# Nanobody edits against ribonuclease P protein component 1

The target is ribonuclease P protein component 1 from the TACK group, possibly a single domain of it.

Target sequence: MIKTFVSTIGSRMKIIWSPNKSQIGIEGVIIDDTKNTLVIMDDKGAIYRIGKKGCLFEIKIGNKILKVSGDDLLGDYVRRLEKI

Starting nanobody, numbered sequentially like the target: QVQLVESGGGLVQAGASLRLSCAASGSIDSDSIIKFGWYRQAPGKQRELVAAIVSGGSITNYADSVKGRFTISRDRAKNMVYLQMNSLKPEDTAVYYCNFVEVGDDGQEESWGQGTQVTVSS

All structures and binding changes described here are computational predictions, not observations.

## V54T

In simulations, the V54T mutant is predicted to bind less favorably than the starting design, which remains the baseline. V54 in CDR2 rests against target I31 and M41, and with threonine the complex cannot be placed reliably. Threonine is similar in shape but swaps a methyl for a hydroxyl, probably a poor match for these nonpolar neighbors.

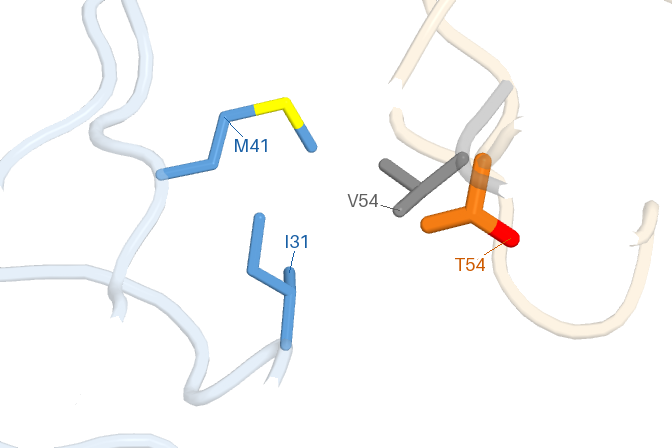
V54T overlaid on the earlier pose near target I31 and M41, with the old side chain gray, the new one orange and target residues blue. Dashes in these pictures mark polar contacts in a single prediction; some don't hold up in repeat predictions, and the text doesn't count them.

## G56R

The binder bearing G56R is predicted to outperform the baseline and replaces it. G56 in CDR2 makes no lasting contact, whereas arginine forms a salt bridge with target D32. Pairing a long, positive side chain with this acidic strand residue likely explains the gain.

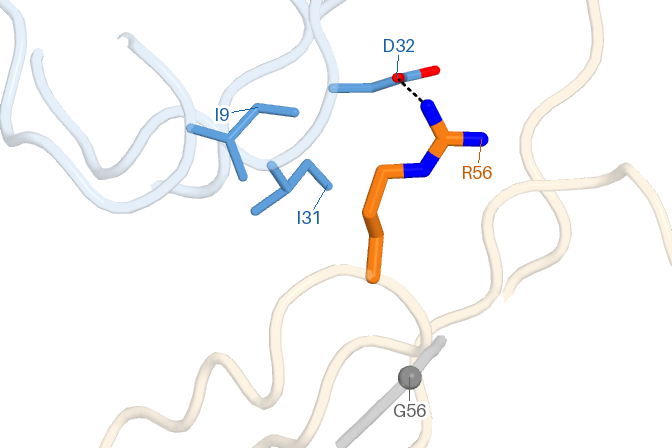
G56R with target I9, I31 and D32.

## G57T

The edit G57T brings a large decline in predicted binding. G57 in CDR2 has no stable target contact, and the mutant has no dependable pose. Replacing glycine restricts the backbone, but the contacts do not explain the loss.

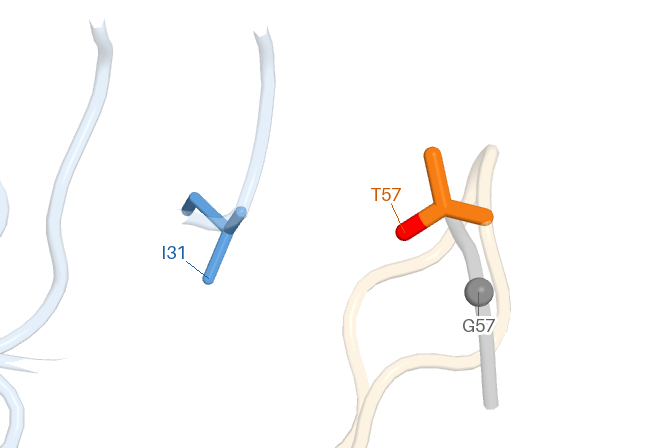
G57T with target I31.

## V54A

Modelled with the target, the V54A mutant binds far less favorably than the baseline. Alanine shortens the CDR2 side chain that meets target I31 and M41, and the binding mode becomes uncertain. This baseline may depend on valine's nonpolar bulk.

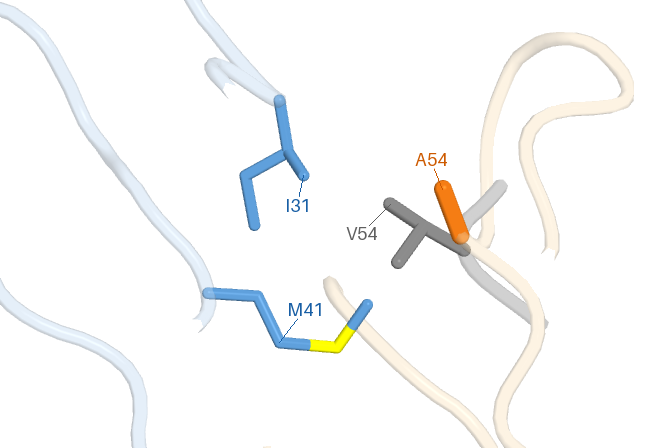
V54A overlaid on the earlier pose near target I31 and M41.

## D105Q

The binder bearing D105Q is predicted to underperform the baseline by a wide margin. D105 in CDR3 only grazes target R49, yet the glutamine mutant finds no reliable pose. Losing a negative charge near the arginine could matter despite the light contact.

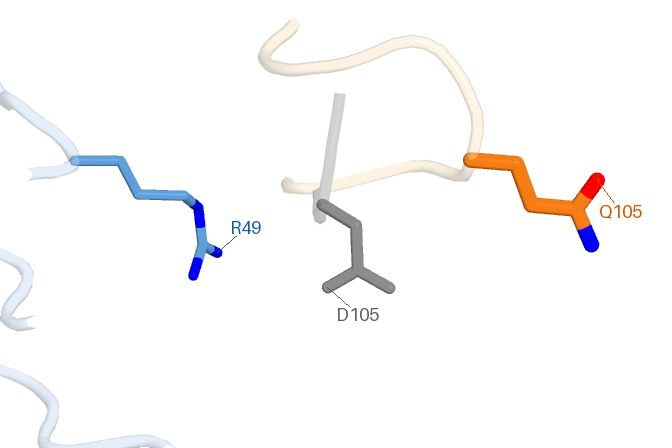
D105Q overlaid on the earlier pose near target R49.

## K35M, R56A and G104D

Together, K35M, R56A and G104D cause a steep fall in computed binding. In the baseline, K35 in CDR1 lies against target M41 and I47 and hydrogen-bonds to the backbone of target G45. Binder R56 pairs with target D32, and the backbone of G104 in CDR3 hydrogen-bonds to target R49. No trustworthy pose emerges. Removing the salt bridge is a plausible cost, though no edit is isolated.

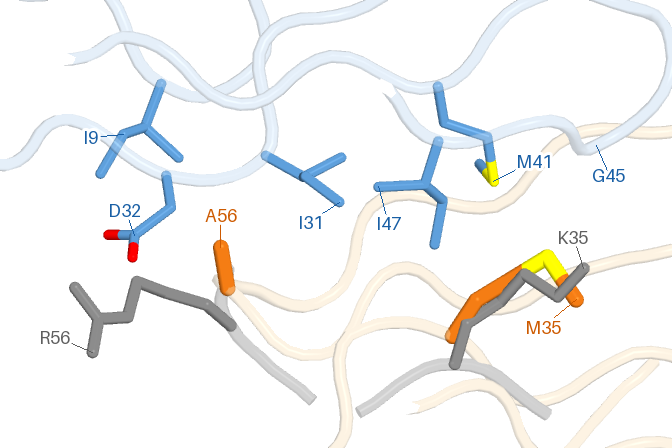
K35M and R56A overlaid on the earlier pose near target D32, M41, G45 and I47.

## V54A and G104T

In simulations, the mutant with V54A and G104T is predicted to bind much less favorably than the baseline. The edits trim the CDR2 contact with target I31 and M41 and add a branched side chain where the CDR3 backbone meets target R49. The pose is unresolved, as with V54A alone, so G104T need not be responsible.

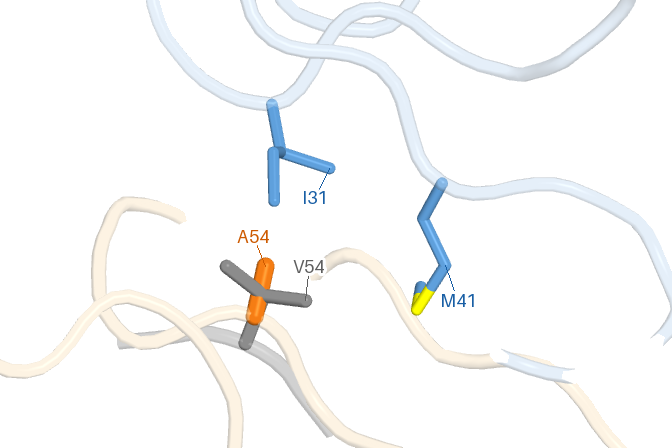
V54A with target I31 and M41.

## K35V and V54A

The binder bearing K35V and V54A is predicted to fall far short of the baseline. Both edits shorten side chains touching target M41, and valine cannot make lysine's hydrogen bond to target G45. The complex is not modelled with confidence. Since V54A does similar damage alone, this says little about K35V.

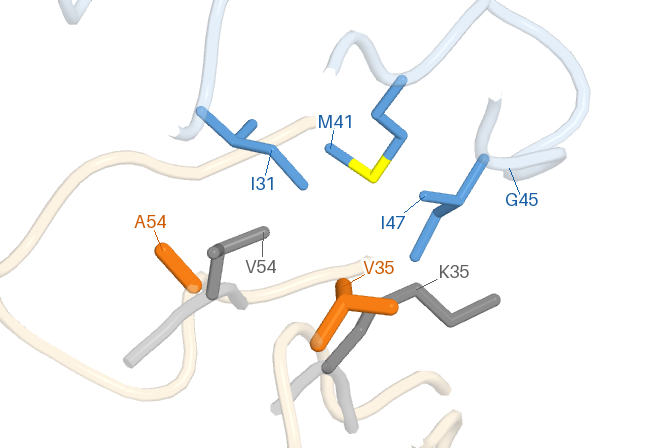
K35V and V54A overlaid on the earlier pose near target I31, M41, G45 and I47.

## V54A, I59V and D105E

Combining V54A, I59V and D105E lowers predicted binding sharply. V54 and I59 in CDR2 both contact target I31 and both shrink, while glutamate lengthens the acidic CDR3 side chain near target R49. No convincing pose results, and V54A again obscures the other edits' effects.

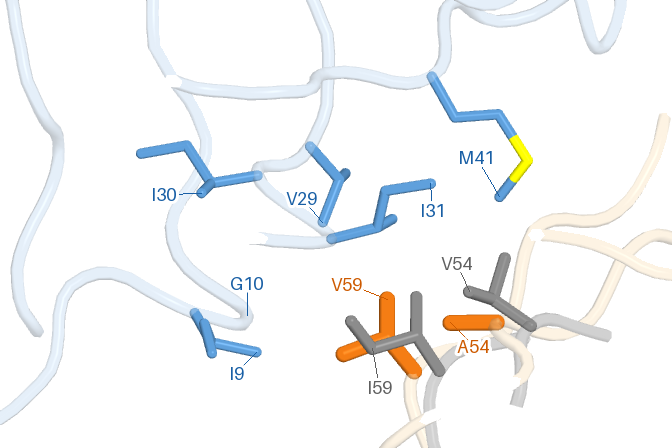
I59V and V54A with target I9, V29, I31 and M41.

## K35V and G57T

In simulations, the mutant with K35V and G57T is predicted to bind more favorably than the baseline, and both edits are carried forward. V35 in CDR1 keeps the packing against target M41 and I47 without the hydrogen bond to target G45. T57 in CDR2, like glycine, has no persistent contact. Elsewhere, binder I33, I59 and N61 gain contacts with target V39, I9 and V29, respectively, while binder V54 leaves target M41.

G57T alone is predicted to fall far below the same baseline, so K35V makes the difference when T57 is present. A compact, uncharged side chain may let the binder settle better on this hydrophobic patch.

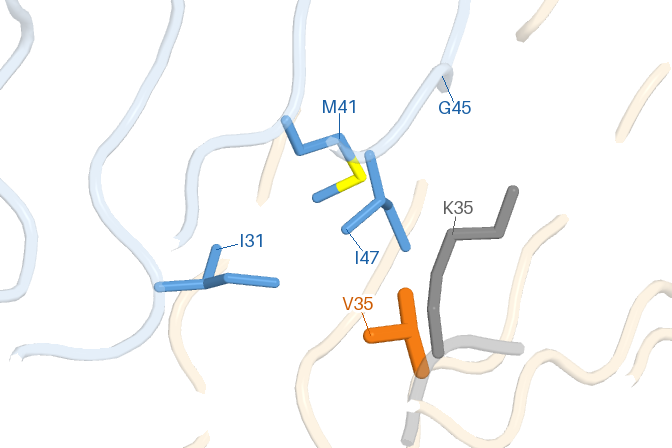
K35V with target I31, M41, G45 and I47.

## I59V

The binder bearing I59V is predicted to outperform the baseline and takes its place. I59 in CDR2 touches target I9 and G10, whereas valine retains only G10. The contacts do not explain the gain, although a smaller side chain might ease the loop's fit.

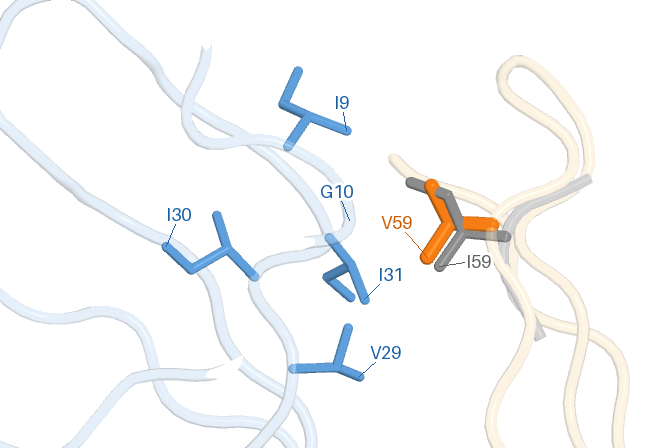
I59V with target I9, G10, V29 and I31.

## V35I, V54P and V103G

The edits V35I, V54P and V103G produce a large drop in modelled binding. They enlarge the CDR1 side chain against target M41 and I47, constrain the CDR2 backbone beside target I31, and remove a CDR3 side chain resting on target I47. The pose becomes unreliable, and any of these changes could contribute.

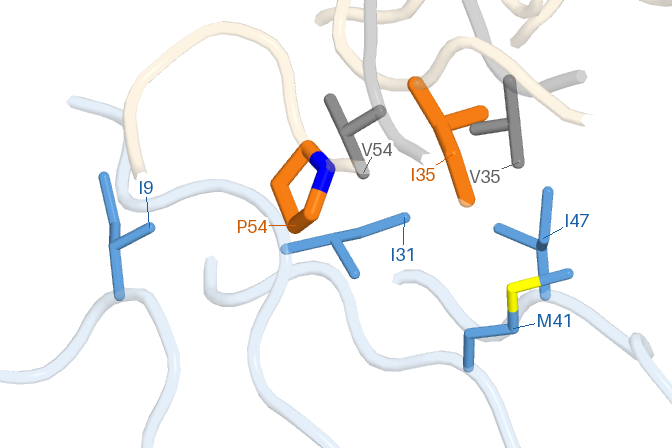
V35I and V54P with target I31, M41 and I47.

## E102Q

In simulations, the E102Q mutant is predicted to bind far less favorably than the baseline. Neither side chain at this CDR3 position holds a target contact, but the backbone hydrogen bond from binder G104 to target R49 disappears. The glutamate may act indirectly, through loop shape or overall charge.

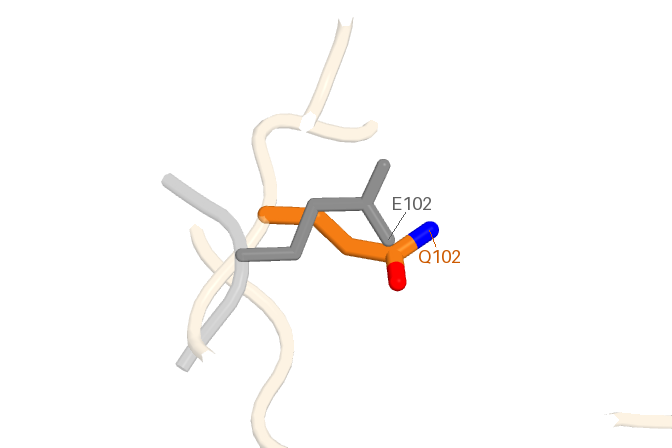
E102Q, with no target residue close enough to be drawn.

## Q108Y

The binder bearing Q108Y is expected to underperform the baseline substantially. Q108 in CDR3 both lies against target I47 and hydrogen-bonds to its backbone, whereas the tyrosine mutant has no well-defined pose. A bulky ring probably cannot reproduce the flexible amide's fit to this strand.

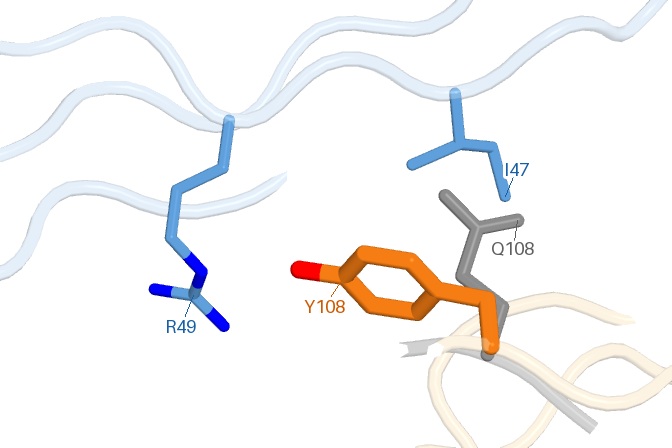
Q108Y overlaid on the earlier pose near target I47 and R49.

## V35F and V101I

With V35F and V101I, computed binding declines markedly. V35 in CDR1 and V101 in CDR3 both contact target I47, and V35 also meets target M41. Enlarging both leaves the pose uncertain, perhaps through crowding, but their effects cannot be separated.

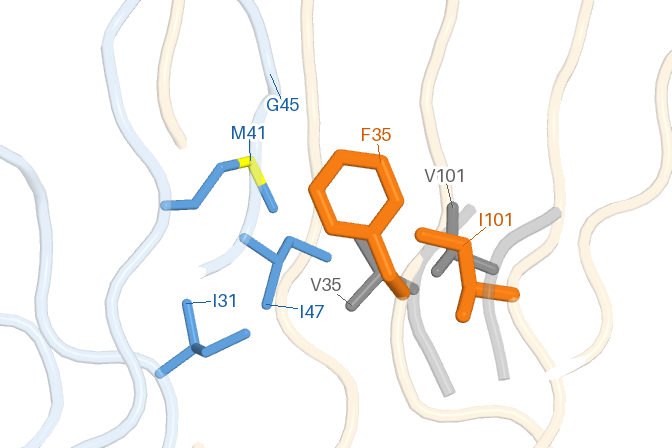
V35F and V101I overlaid on the earlier pose near target M41 and I47.

## V35M and S58G

Modelled in the complex, the mutant with V35M and S58G binds much less favorably than the baseline. Methionine lengthens the CDR1 side chain facing target M41 and I47, while S58 in CDR2 has no regular contact to lose. No reliable placement is found, and either a poorer fit or a looser loop could be responsible.

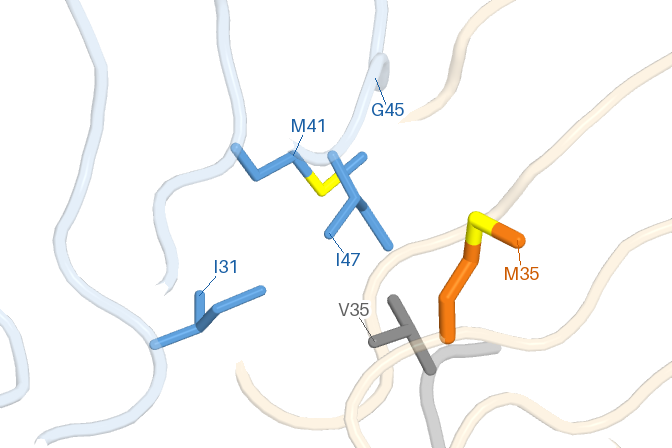
V35M with target I31, M41, G45 and I47.

## V54A, G104T and E109P

The binder bearing V54A, G104T and E109P is predicted to outperform the baseline, and all three edits are kept. A54 in CDR2 still contacts target I31. In CDR3, T104 only brushes target R49, giving up glycine's backbone hydrogen bond, and P109 makes no sustained contact, as with glutamate. Binder T57 now nestles against target I9, I31 and D32 and hydrogen-bonds to the I31 backbone.

V54A and G104T fared badly together earlier, so their effect depends on context. With V54 already away from target M41, alanine may cost little and give T57 room, while proline may stiffen CDR3. No single edit can be credited.

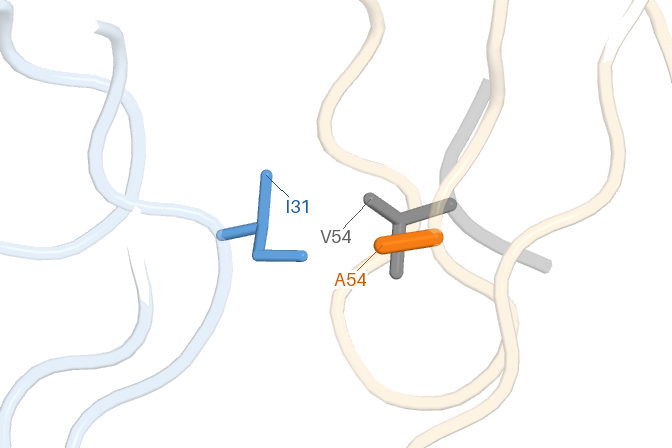
V54A with target I31.

## T57S, V59Y and Q108S

The edits T57S, V59Y and Q108S lead to a large decline in predicted binding, and the baseline stands. In CDR2, S57 keeps the hydrogen bond to target I31 and the contact with I9 but loses the packing against I31 and D32. Y59 adds target V29 to valine's contacts with I9, G10 and I31. In CDR3, S108 scarcely reaches target I47 and loses the hydrogen bond to its backbone.

Binder I33, V35 and L49 also part from target D32, M41 and K44, respectively. The tyrosine's added contact apparently fails to offset these losses, though the edits are not separable.

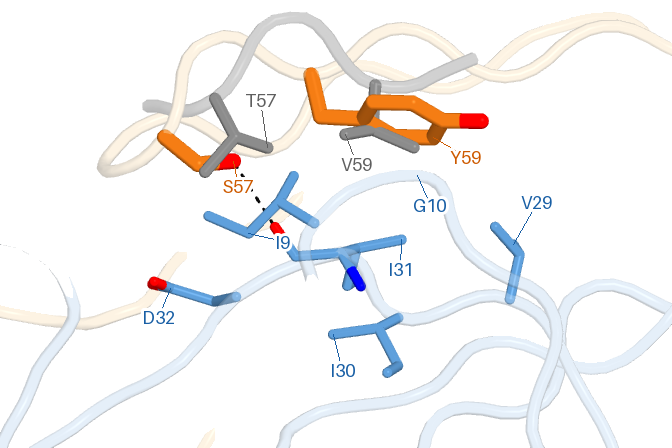
V59Y and T57S with target I9, G10, V29, I31 and D32.

## The resulting design

The best design carries K35V, V54A, G56R, G57T, I59V, G104T and E109P. It is predicted to bind far better than the starting nanobody, with a confidently modelled interface.

Final sequence: QVQLVESGGGLVQAGASLRLSCAASGSIDSDSIIVFGWYRQAPGKQRELVAAIASRTSVTNYADSVKGRFTISRDRAKNMVYLQMNSLKPEDTAVYYCNFVEVTDDGQPESWGQGTQVTVSS

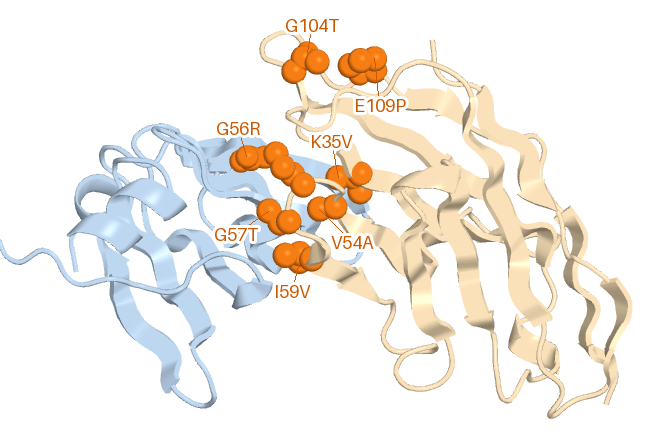
The final complex, with the target pale blue, the binder pale orange and side chains that differ from the start as orange spheres.

## What the target wants from a binder

The predictions favor compact, largely nonpolar side chains over the target's hydrophobic strands. Binder V35, V101 and V103 cover target I47, while V35 and A52 meet target M41. Binder A54, T57 and V59 gather around target I31, with T57 and V59 also reaching target I9. Binder I33 contacts target D32 and V39, and framework L49 rests on target K44.

Around this core, the predictions favor complementary charges, with binder R56 opposite target D32 and binder D105 forming a salt bridge with target R49. They also favor polar side chains that reach the target backbone: binder T57 to I31, N61 to D42 and Q108 to I47.

The edits to avoid on this evidence are neutralizing binder E102 or D105, replacing Q108 with tyrosine, and placing threonine at position 54. Enlarging V35 is also suspect, although it is tested only in combination. Several retained edits appear in mutants with much weaker predicted binding, so the predictions support them as a set, with no assurance that each helps alone.